The binder, a nanobody, covered a surface on a DUF1127 domain-containing protein from Paracoccaceae where an acidic helix end ran through a short loop into a largely hydrophobic helical face. All structures and binding outcomes here were computed, not measured.

Target: MGTFTLTNPATAHHSAPWLTDIMTRFNRYRLYRQTYNELSALDARQLDDLGLTRSMLKRVAYQAAYDAA

Starting nanobody: QVQLVETGGGLVQAGGSLRLSCAASGRASSILYMAWFRQAPGTEREFVALINRFGGIKYADSVKGRFVISRDNDKNMAYLQMNSLKSEDTAIYYCGAAQYIRPGSARSEDFYDYWGQGTQVTVSS

A model of the two together, with the target as the first chain:
Amino acid sequence: MGTFTLTNPATAHHSAPWLTDIMTRFNRYRLYRQTYNELSALDARQLDDLGLTRSMLKRVAYQAAYDAA
Amino acid sequence: QVQLVETGGGLVQAGGSLRLSCAASGRASSILYMAWFRQAPGTEREFVALINRFGGIKYADSVKGRFVISRDNDKNMAYLQMNSLKSEDTAIYYCGAAQYIRPGSARSEDFYDYWGQGTQVTVSS
């Protein structure tokens, strides 16, 4: 928010739609990291109970956080 | 909200085959897991098979090699192809769905938030 204001001094658009988009992207990234960390803490038996492998975890976290609309 | 409807149940002779379908509607595009459970009279609901949208598939040992689960993500459908049916497979088959990954086992009924009303499968000898 502050960075974008400084980078674009011509703006009087503090409530612009792009700002909402940036905040949404940050919230999605936080959810991705949280999901990935939780899944990464599971051992191989726990992952098997979920039908998952270690190699899937980034994709799983990405899909869980970013939903294919 | 997600609604699930099972179809394809019926009466079949031992050694025969049936294909069950589970149609998901409502907010179905966010479903991560779909599963089949079954319940015979006087028993608890038993895990049969699961499929997730990441390519993971698991079966109960009692059906492995005979049943095949599949999923059509575009149509929000799950299918259970049941081959070499035995009288022990007689039960009401329920479709379950989960929109979230939870701690614990996806073989447990507690993992799933939404359930269909079930379809009867009867295998005669």
């Amino acid at each position: 928010m502050g960075t974008f204001t400084l980078t674009n001094p011509a703006t009087a658009h503090h409530s612009a739609p792009w700002l909402t988009d940036i905040m949404t992207r940050f919230n999605r990234y936080r959810l991705y990291r949280q999901t990935y960390n939780e899944l990464s803490a599971l051992d191989a038996r726990q992952l098997d109970d979920l039908g998952l492998t270690r190699s899937m975890l980034k994709r799983v976290a990405y899909q869980a956080a970013y939903d294919a609309a | 909200q997600v609604q699930l409807v099972e179809t394809g149940g019926g009466l079949v002779q031992a050694g025969g085959s049936l294909r069950l379908s589970c149609a998901a509607s409502g907010r179905a595009s966010s479903i991560l897991y779909m599963a089949w459970f079954r319940q015979a009279p006087g028993t608890e609901r038993e895990f049969v098979a699961l499929i997730n949208r990441f390519g993971g598939i698991k079966y109960a040992d009692s059906v492995k090699g005979r049943f095949v689960i599949s999923r059509d993500n575009d149509k929000n459908m799950a299918y259970l192809q049941m081959n070499s049916l035995k009288s022990e497979d007689t039960a009401i088959y329920y479709c379950g769905a989960a929109q979230y990954i939870r701690p614990g086992s996806a073989r447990s009924e507690d993992f799933y938030d939404y359930w269909g009303q079930g379809t009867q499968v009867t295998v005669s000898s």

Numbering is sequential along each chain, with no antibody scheme. Initially, the binder's Tyr33, Ile101, Ala106 and Phe111 gathered around target Leu50. Its Lys58 and Arg107 formed salt bridges at the acidic Asp48–Asp49 pair, while its Phe54 lay against target Val60 and Gln63. Each mutant was made from, and compared with, the best design so far, the incumbent.

## Mutant 1

I101A, in CDR3, was predicted to be deleterious. Ile101 had rested against target Leu50, and with alanine the binder could not be placed reliably. A methyl group probably covered too little of that hydrophobic patch.

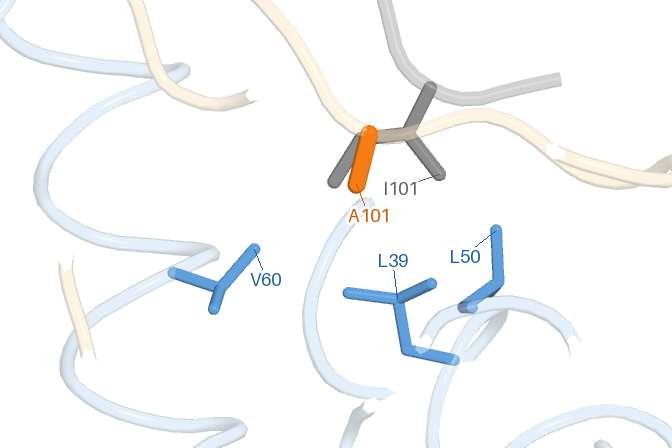
I101A near target Leu39, Leu50 and Val60, with the old side chain gray, the new one orange and target residues blue. These views use one predicted model apiece and draw its polar contacts as dashes; the discussion ignores those that don't recur across predictions.

## Mutant 2

The CDR1 edit A28T was predicted to be neutral. Neither alanine nor threonine made a lasting target contact, and the starting design stayed.

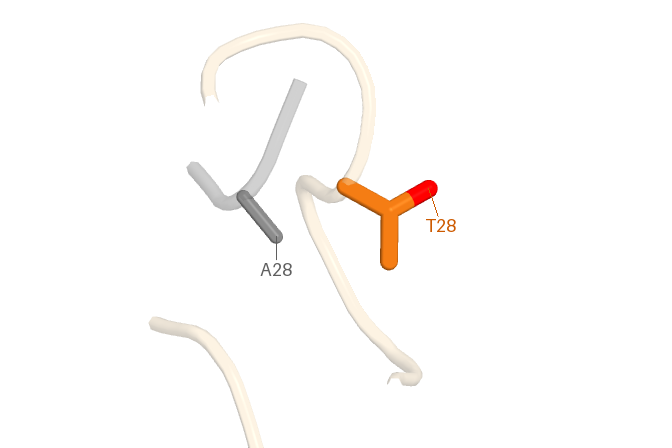
A28T, with no target residue close enough to draw.

## Mutant 3

G56L+R107P was predicted to be strongly deleterious, and its placement was uncertain. Gly56 in CDR2 had only grazed target Gly51 and Met56, whereas Arg107 in CDR3 had bridged to Asp48 and Asp49. Proline removed that charge and leucine added bulk; either could have been responsible.

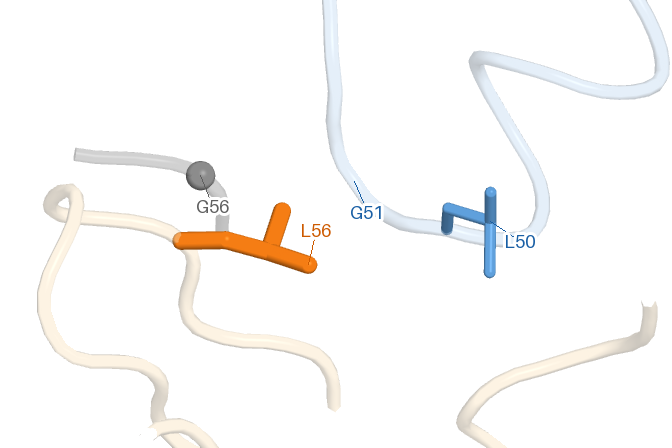
G56L beside target Leu50 and Gly51.

## Mutant 4

With F54N in CDR2, binding was predicted to weaken. Phe54 had covered target Val60 and Gln63 and made a backbone hydrogen bond to Arg59. Asparagine gave no dependable pose, suggesting that a small polar group could not replace the ring.

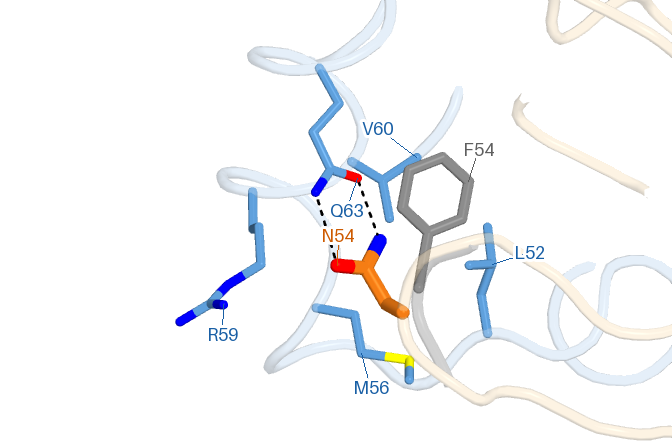
F54N among target Leu52, Met56, Arg59, Val60 and Gln63.

## Mutant 5

R53H+A106N was predicted to bind much more weakly. Arg53 in CDR2 had merely brushed target Gln63, but Ala106 in CDR3 sat against Leu50, hydrogen-bonded backbone to backbone with Asp49. No convincing pose remained. Asparagine may have crowded that close approach, though neither edit was tested alone.

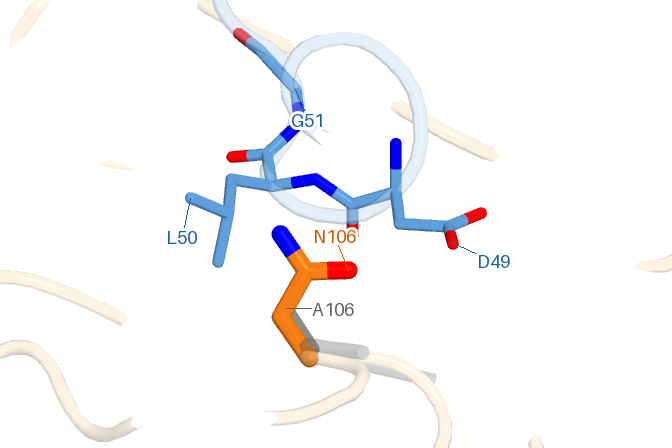
A106N, laid onto the earlier design's pose, beside target Asp49, Leu50 and Gly51.

## Mutant 6

Y33R+S105R was predicted to be highly deleterious. Tyr33 in CDR1 had both covered target Leu50 and hydrogen-bonded to its backbone, and Ser105 in CDR3 had touched Asp49. The mutant had no reliable placement, so any attraction to the nearby acids apparently failed to compensate for the contacts disturbed.

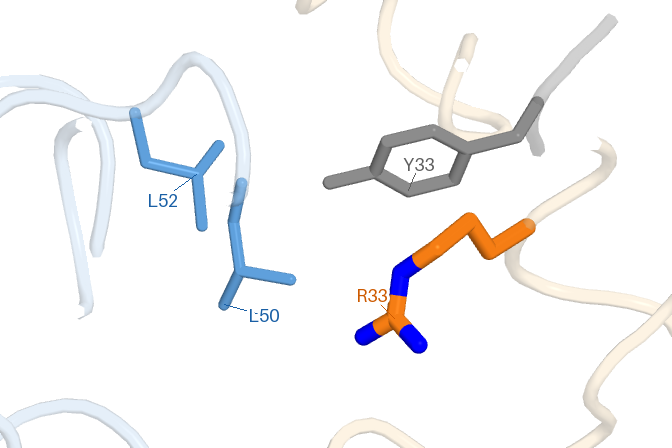
Y33R near target Leu50 and Leu52.

## Mutant 7

R102H, in CDR3, was predicted to be neutral. Arginine and histidine alike only skimmed target Leu50, and the incumbent was kept.

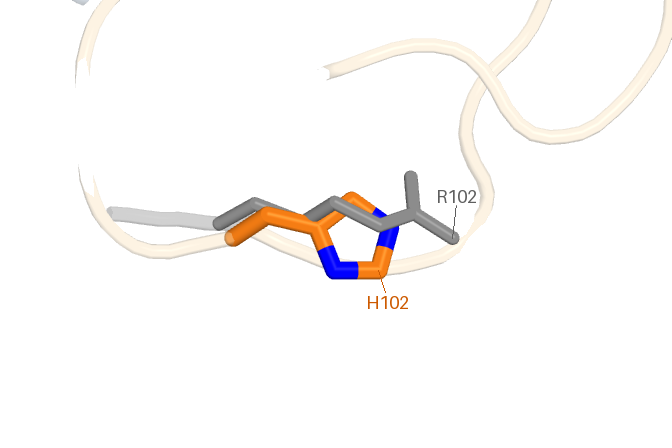
R102H, with no target residue near enough to show.

## Mutant 8

I101W was predicted to bind more tightly and became the incumbent. Where isoleucine had engaged only target Leu50, the broad indole also reached Thr35, Glu38 and Leu39, plausibly burying more nonpolar surface.

The pose shifted too. Binder Ser30 gained a backbone hydrogen bond to target Gln63, and binder Leu32 and Arg53 replaced Phe54 against that glutamine. Binder Ser105 lost its contact with target Asp49, and Ala106 its backbone bond there.

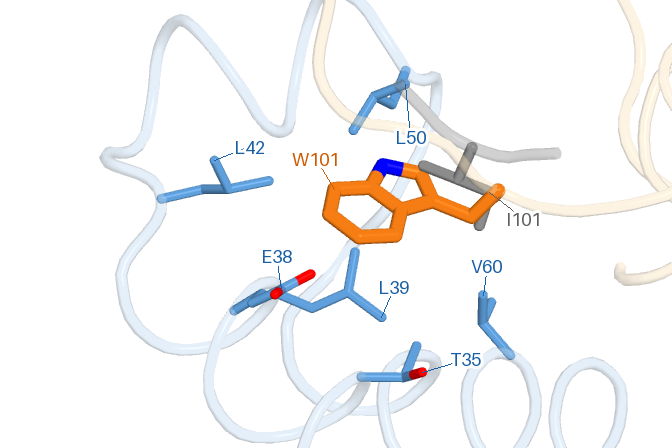
I101W among target Thr35, Glu38, Leu39, Leu42, Leu50 and Val60.

## Mutant 9

Y100V, in CDR3, was predicted to weaken binding sharply. Tyr100 had leaned on target Ala68, and valine left the pose unresolved. The short, branched side chain perhaps lacked the necessary reach.

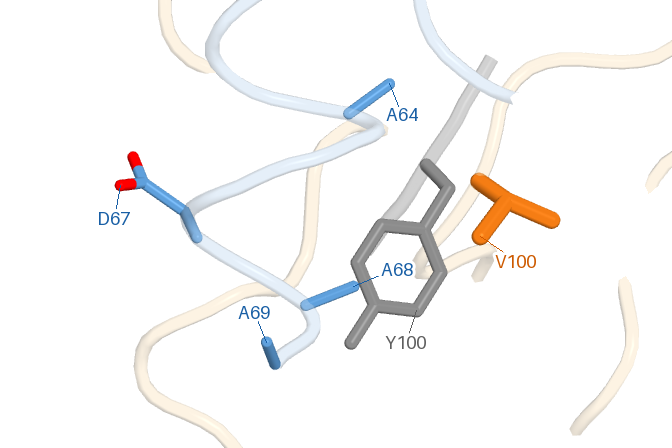
Y100V near target Ala64, Asp67, Ala68 and Ala69.

## Mutant 10

F54I was predicted to be strongly deleterious. In the incumbent, Phe54 lay across target Arg59 and Val60; isoleucine yielded no trustworthy pose. As with asparagine, the flat ring was gone, and hydrophobicity alone seemed insufficient.

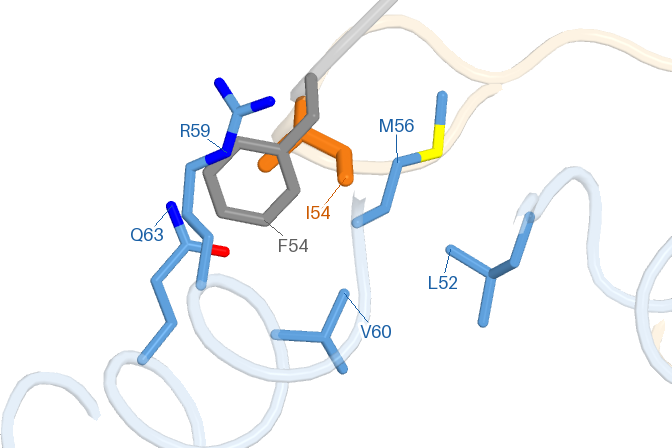
F54I beside target Leu52, Met56, Arg59, Val60 and Gln63.

## Mutant 11

The CDR3 pair W101L+A106S was predicted to bind more weakly. Leucine gave up tryptophan's broad contact and only grazed target Leu39 and Val60. Ser106 hydrogen-bonded to the Asp49 backbone and settled against Leu50, both of which alanine had only skimmed. The pose moved, and binder Ser30 and Leu32 released target Gln63. The new bonds apparently did not offset these losses.

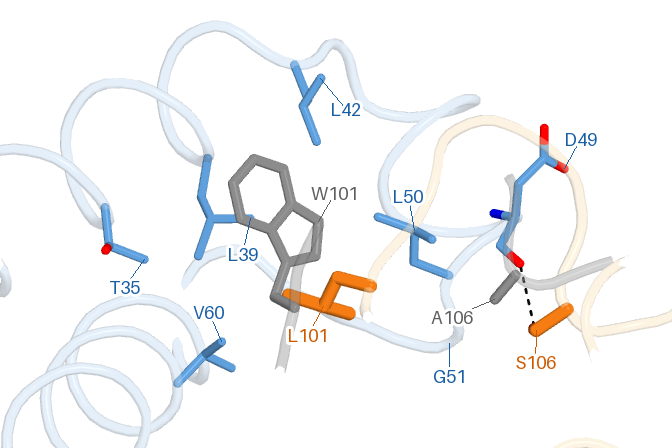
W101L+A106S with target Thr35, Leu39, Asp49, Leu50 and Val60.

## Mutant 12

For L32F+S105V, the prediction was much weaker binding. Leu32 in CDR1 had rested on target Gln63, while Ser105 had no persistent contact. The mutant could not be positioned with confidence. Phenylalanine may have been too bulky, but valine could also have distorted CDR3.

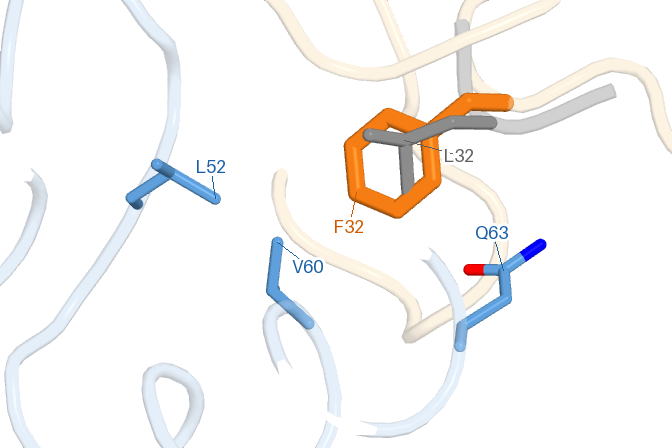
L32F near target Leu52, Val60 and Gln63.

## Mutant 13

F54Y+W101L was predicted to be deleterious. Tyr54 kept a ring against target Val60, exchanging Arg59 for Leu52 and Gln63, but Leu101 held only Leu50. CDR3 regained contacts with target Asp48 and Asp49, while binder Ser30, Leu32 and Arg53 lost Gln63. Both leucine mutants thus pointed toward the missing indole, without isolating it.

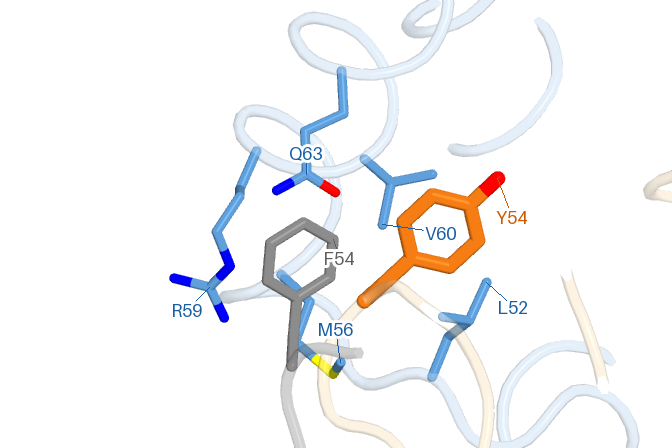
F54Y among target Leu52, Met56, Arg59, Val60 and Gln63.

## Mutant 14

R27M+F54H was predicted to bind far more weakly, with no credible pose. Arg27 in CDR1 had touched the target's terminal Ala69. Histidine, smaller and more polar than phenylalanine, may have suited target Arg59 and Val60 poorly, although the edits were not separated.

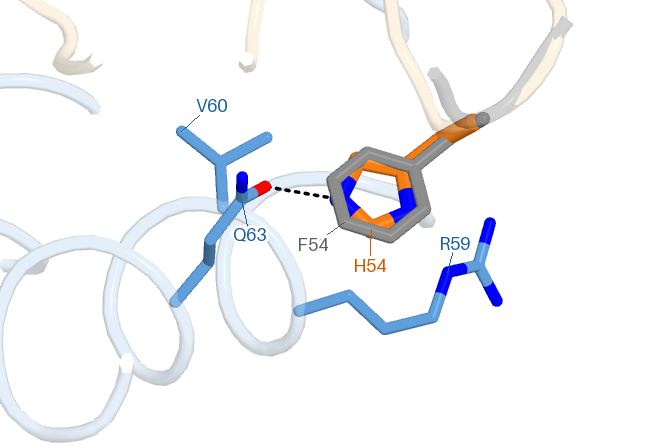
F54H beside target Arg59, Val60 and Gln63.

## Mutant 15

G104W, in CDR3, was predicted to be severely deleterious. Gly104 had hardly contacted target Leu50, so lost contacts do not explain why the pose became uncertain. The loop may have needed glycine's backbone freedom.

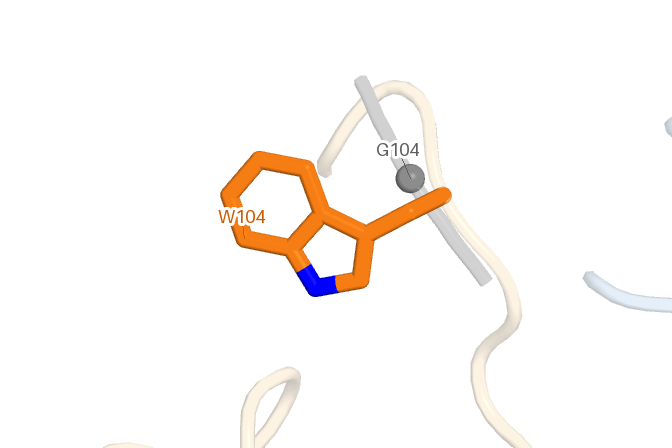
G104W, with no target residue close enough to draw.

## Mutant 16

Weaker binding was predicted for S30R+W101Y. Arg30 in CDR1 kept the backbone bond to target Gln63 and added contact with Asp67, and binder Ala106 recovered its bond to Asp49. Tyr101, however, retained Leu39 and Leu50 while losing Thr35 and Glu38. Its smaller ring was the likelier liability.

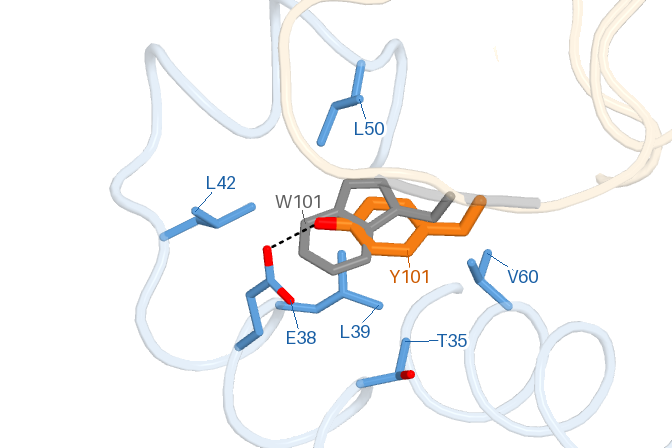
W101Y among target Thr35, Glu38, Leu39, Leu42, Leu50 and Val60.

## Mutant 17

Y100D was predicted to bind much more weakly, and no reliable pose emerged. Like valine, aspartate removed the ring that had met target Ala68. Its charge near target Asp67 may have added a further penalty.

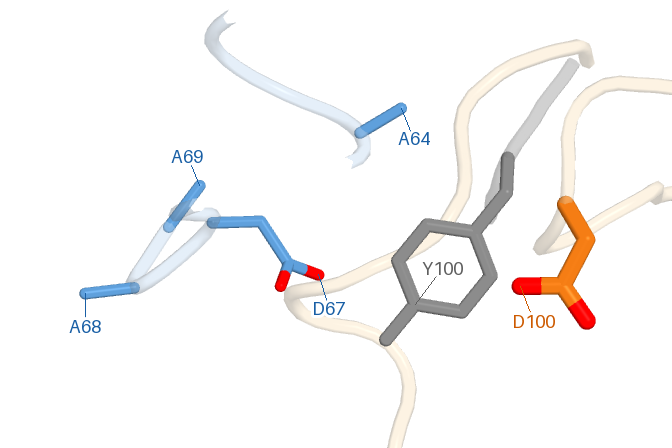
Y100D near target Ala64, Asp67, Ala68 and Ala69.

## Mutant 18

R27M+S105N was predicted to be beneficial and replaced the incumbent. Met27 gave up the contact with target Ala69, while Asn105 met Asp49, which serine had no longer held. Binder Ala106 regained its backbone bond to Asp49, Leu32 moved from target Gln63 to Val60, and Arg53 left Gln63. Asparagine plausibly steadied CDR3 against the target, but neither edit can be credited alone.

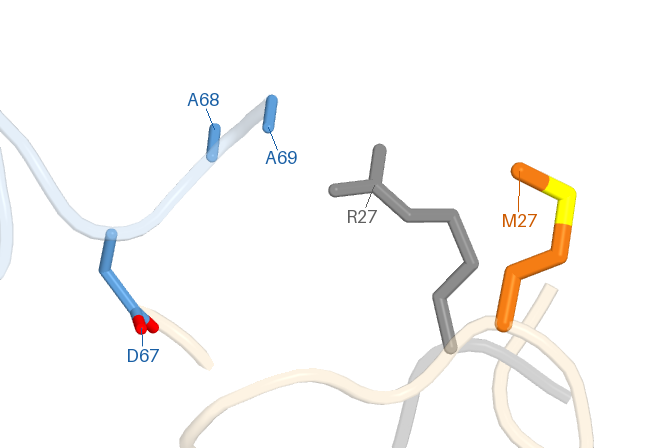
R27M near target Asp67, Ala68 and Ala69.

## The resulting design

The best design carried R27M+I101W+S105N. It was predicted to bind far more tightly than the starting nanobody, with moderate confidence in the modelled interface.

Final nanobody: QVQLVETGGGLVQAGGSLRLSCAASGMASSILYMAWFRQAPGTEREFVALINRFGGIKYADSVKGRFVISRDNDKNMAYLQMNSLKSEDTAIYYCGAAQYWRPGNARSEDFYDYWGQGTQVTVSS

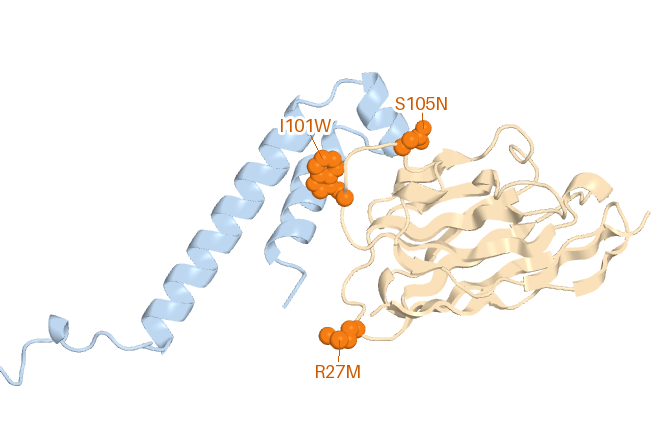
The whole final complex, with the target pale blue, the binder pale orange and side chains that differ from the start as orange spheres.

## What this target wants

The predictions favored broad aromatic side chains over the target's hydrophobic surface. Tryptophan at binder position 101 spanned target Thr35, Glu38, Leu39, Leu50 and Val60. Phenylalanine at 54 covered Met56, Arg59 and Val60, and tyrosine at 100 finished against Gln63 and Ala64. Binder Tyr33 and Phe111 helped enclose target Leu50.

Polar contacts framed this core. Binder Lys58 and Arg107 supplied positive charge for target Asp48 and Asp49, respectively, and Asn105 and a compact Ala106 sat close against Asp49. Binder Asn52 hydrogen-bonded to the backbone of target Gly51, while Ser29, Ser30 and Gln99 bonded along the Gln63–Asp67 edge. These roles rested on modelled contacts and, at most, paired edits.

The predictions disfavored smaller side chains at binder position 101, loss of the ring at 54 or 100, and bulk in place of Gly104. Positions 28 and 102 tolerated the edits tried but gained nothing.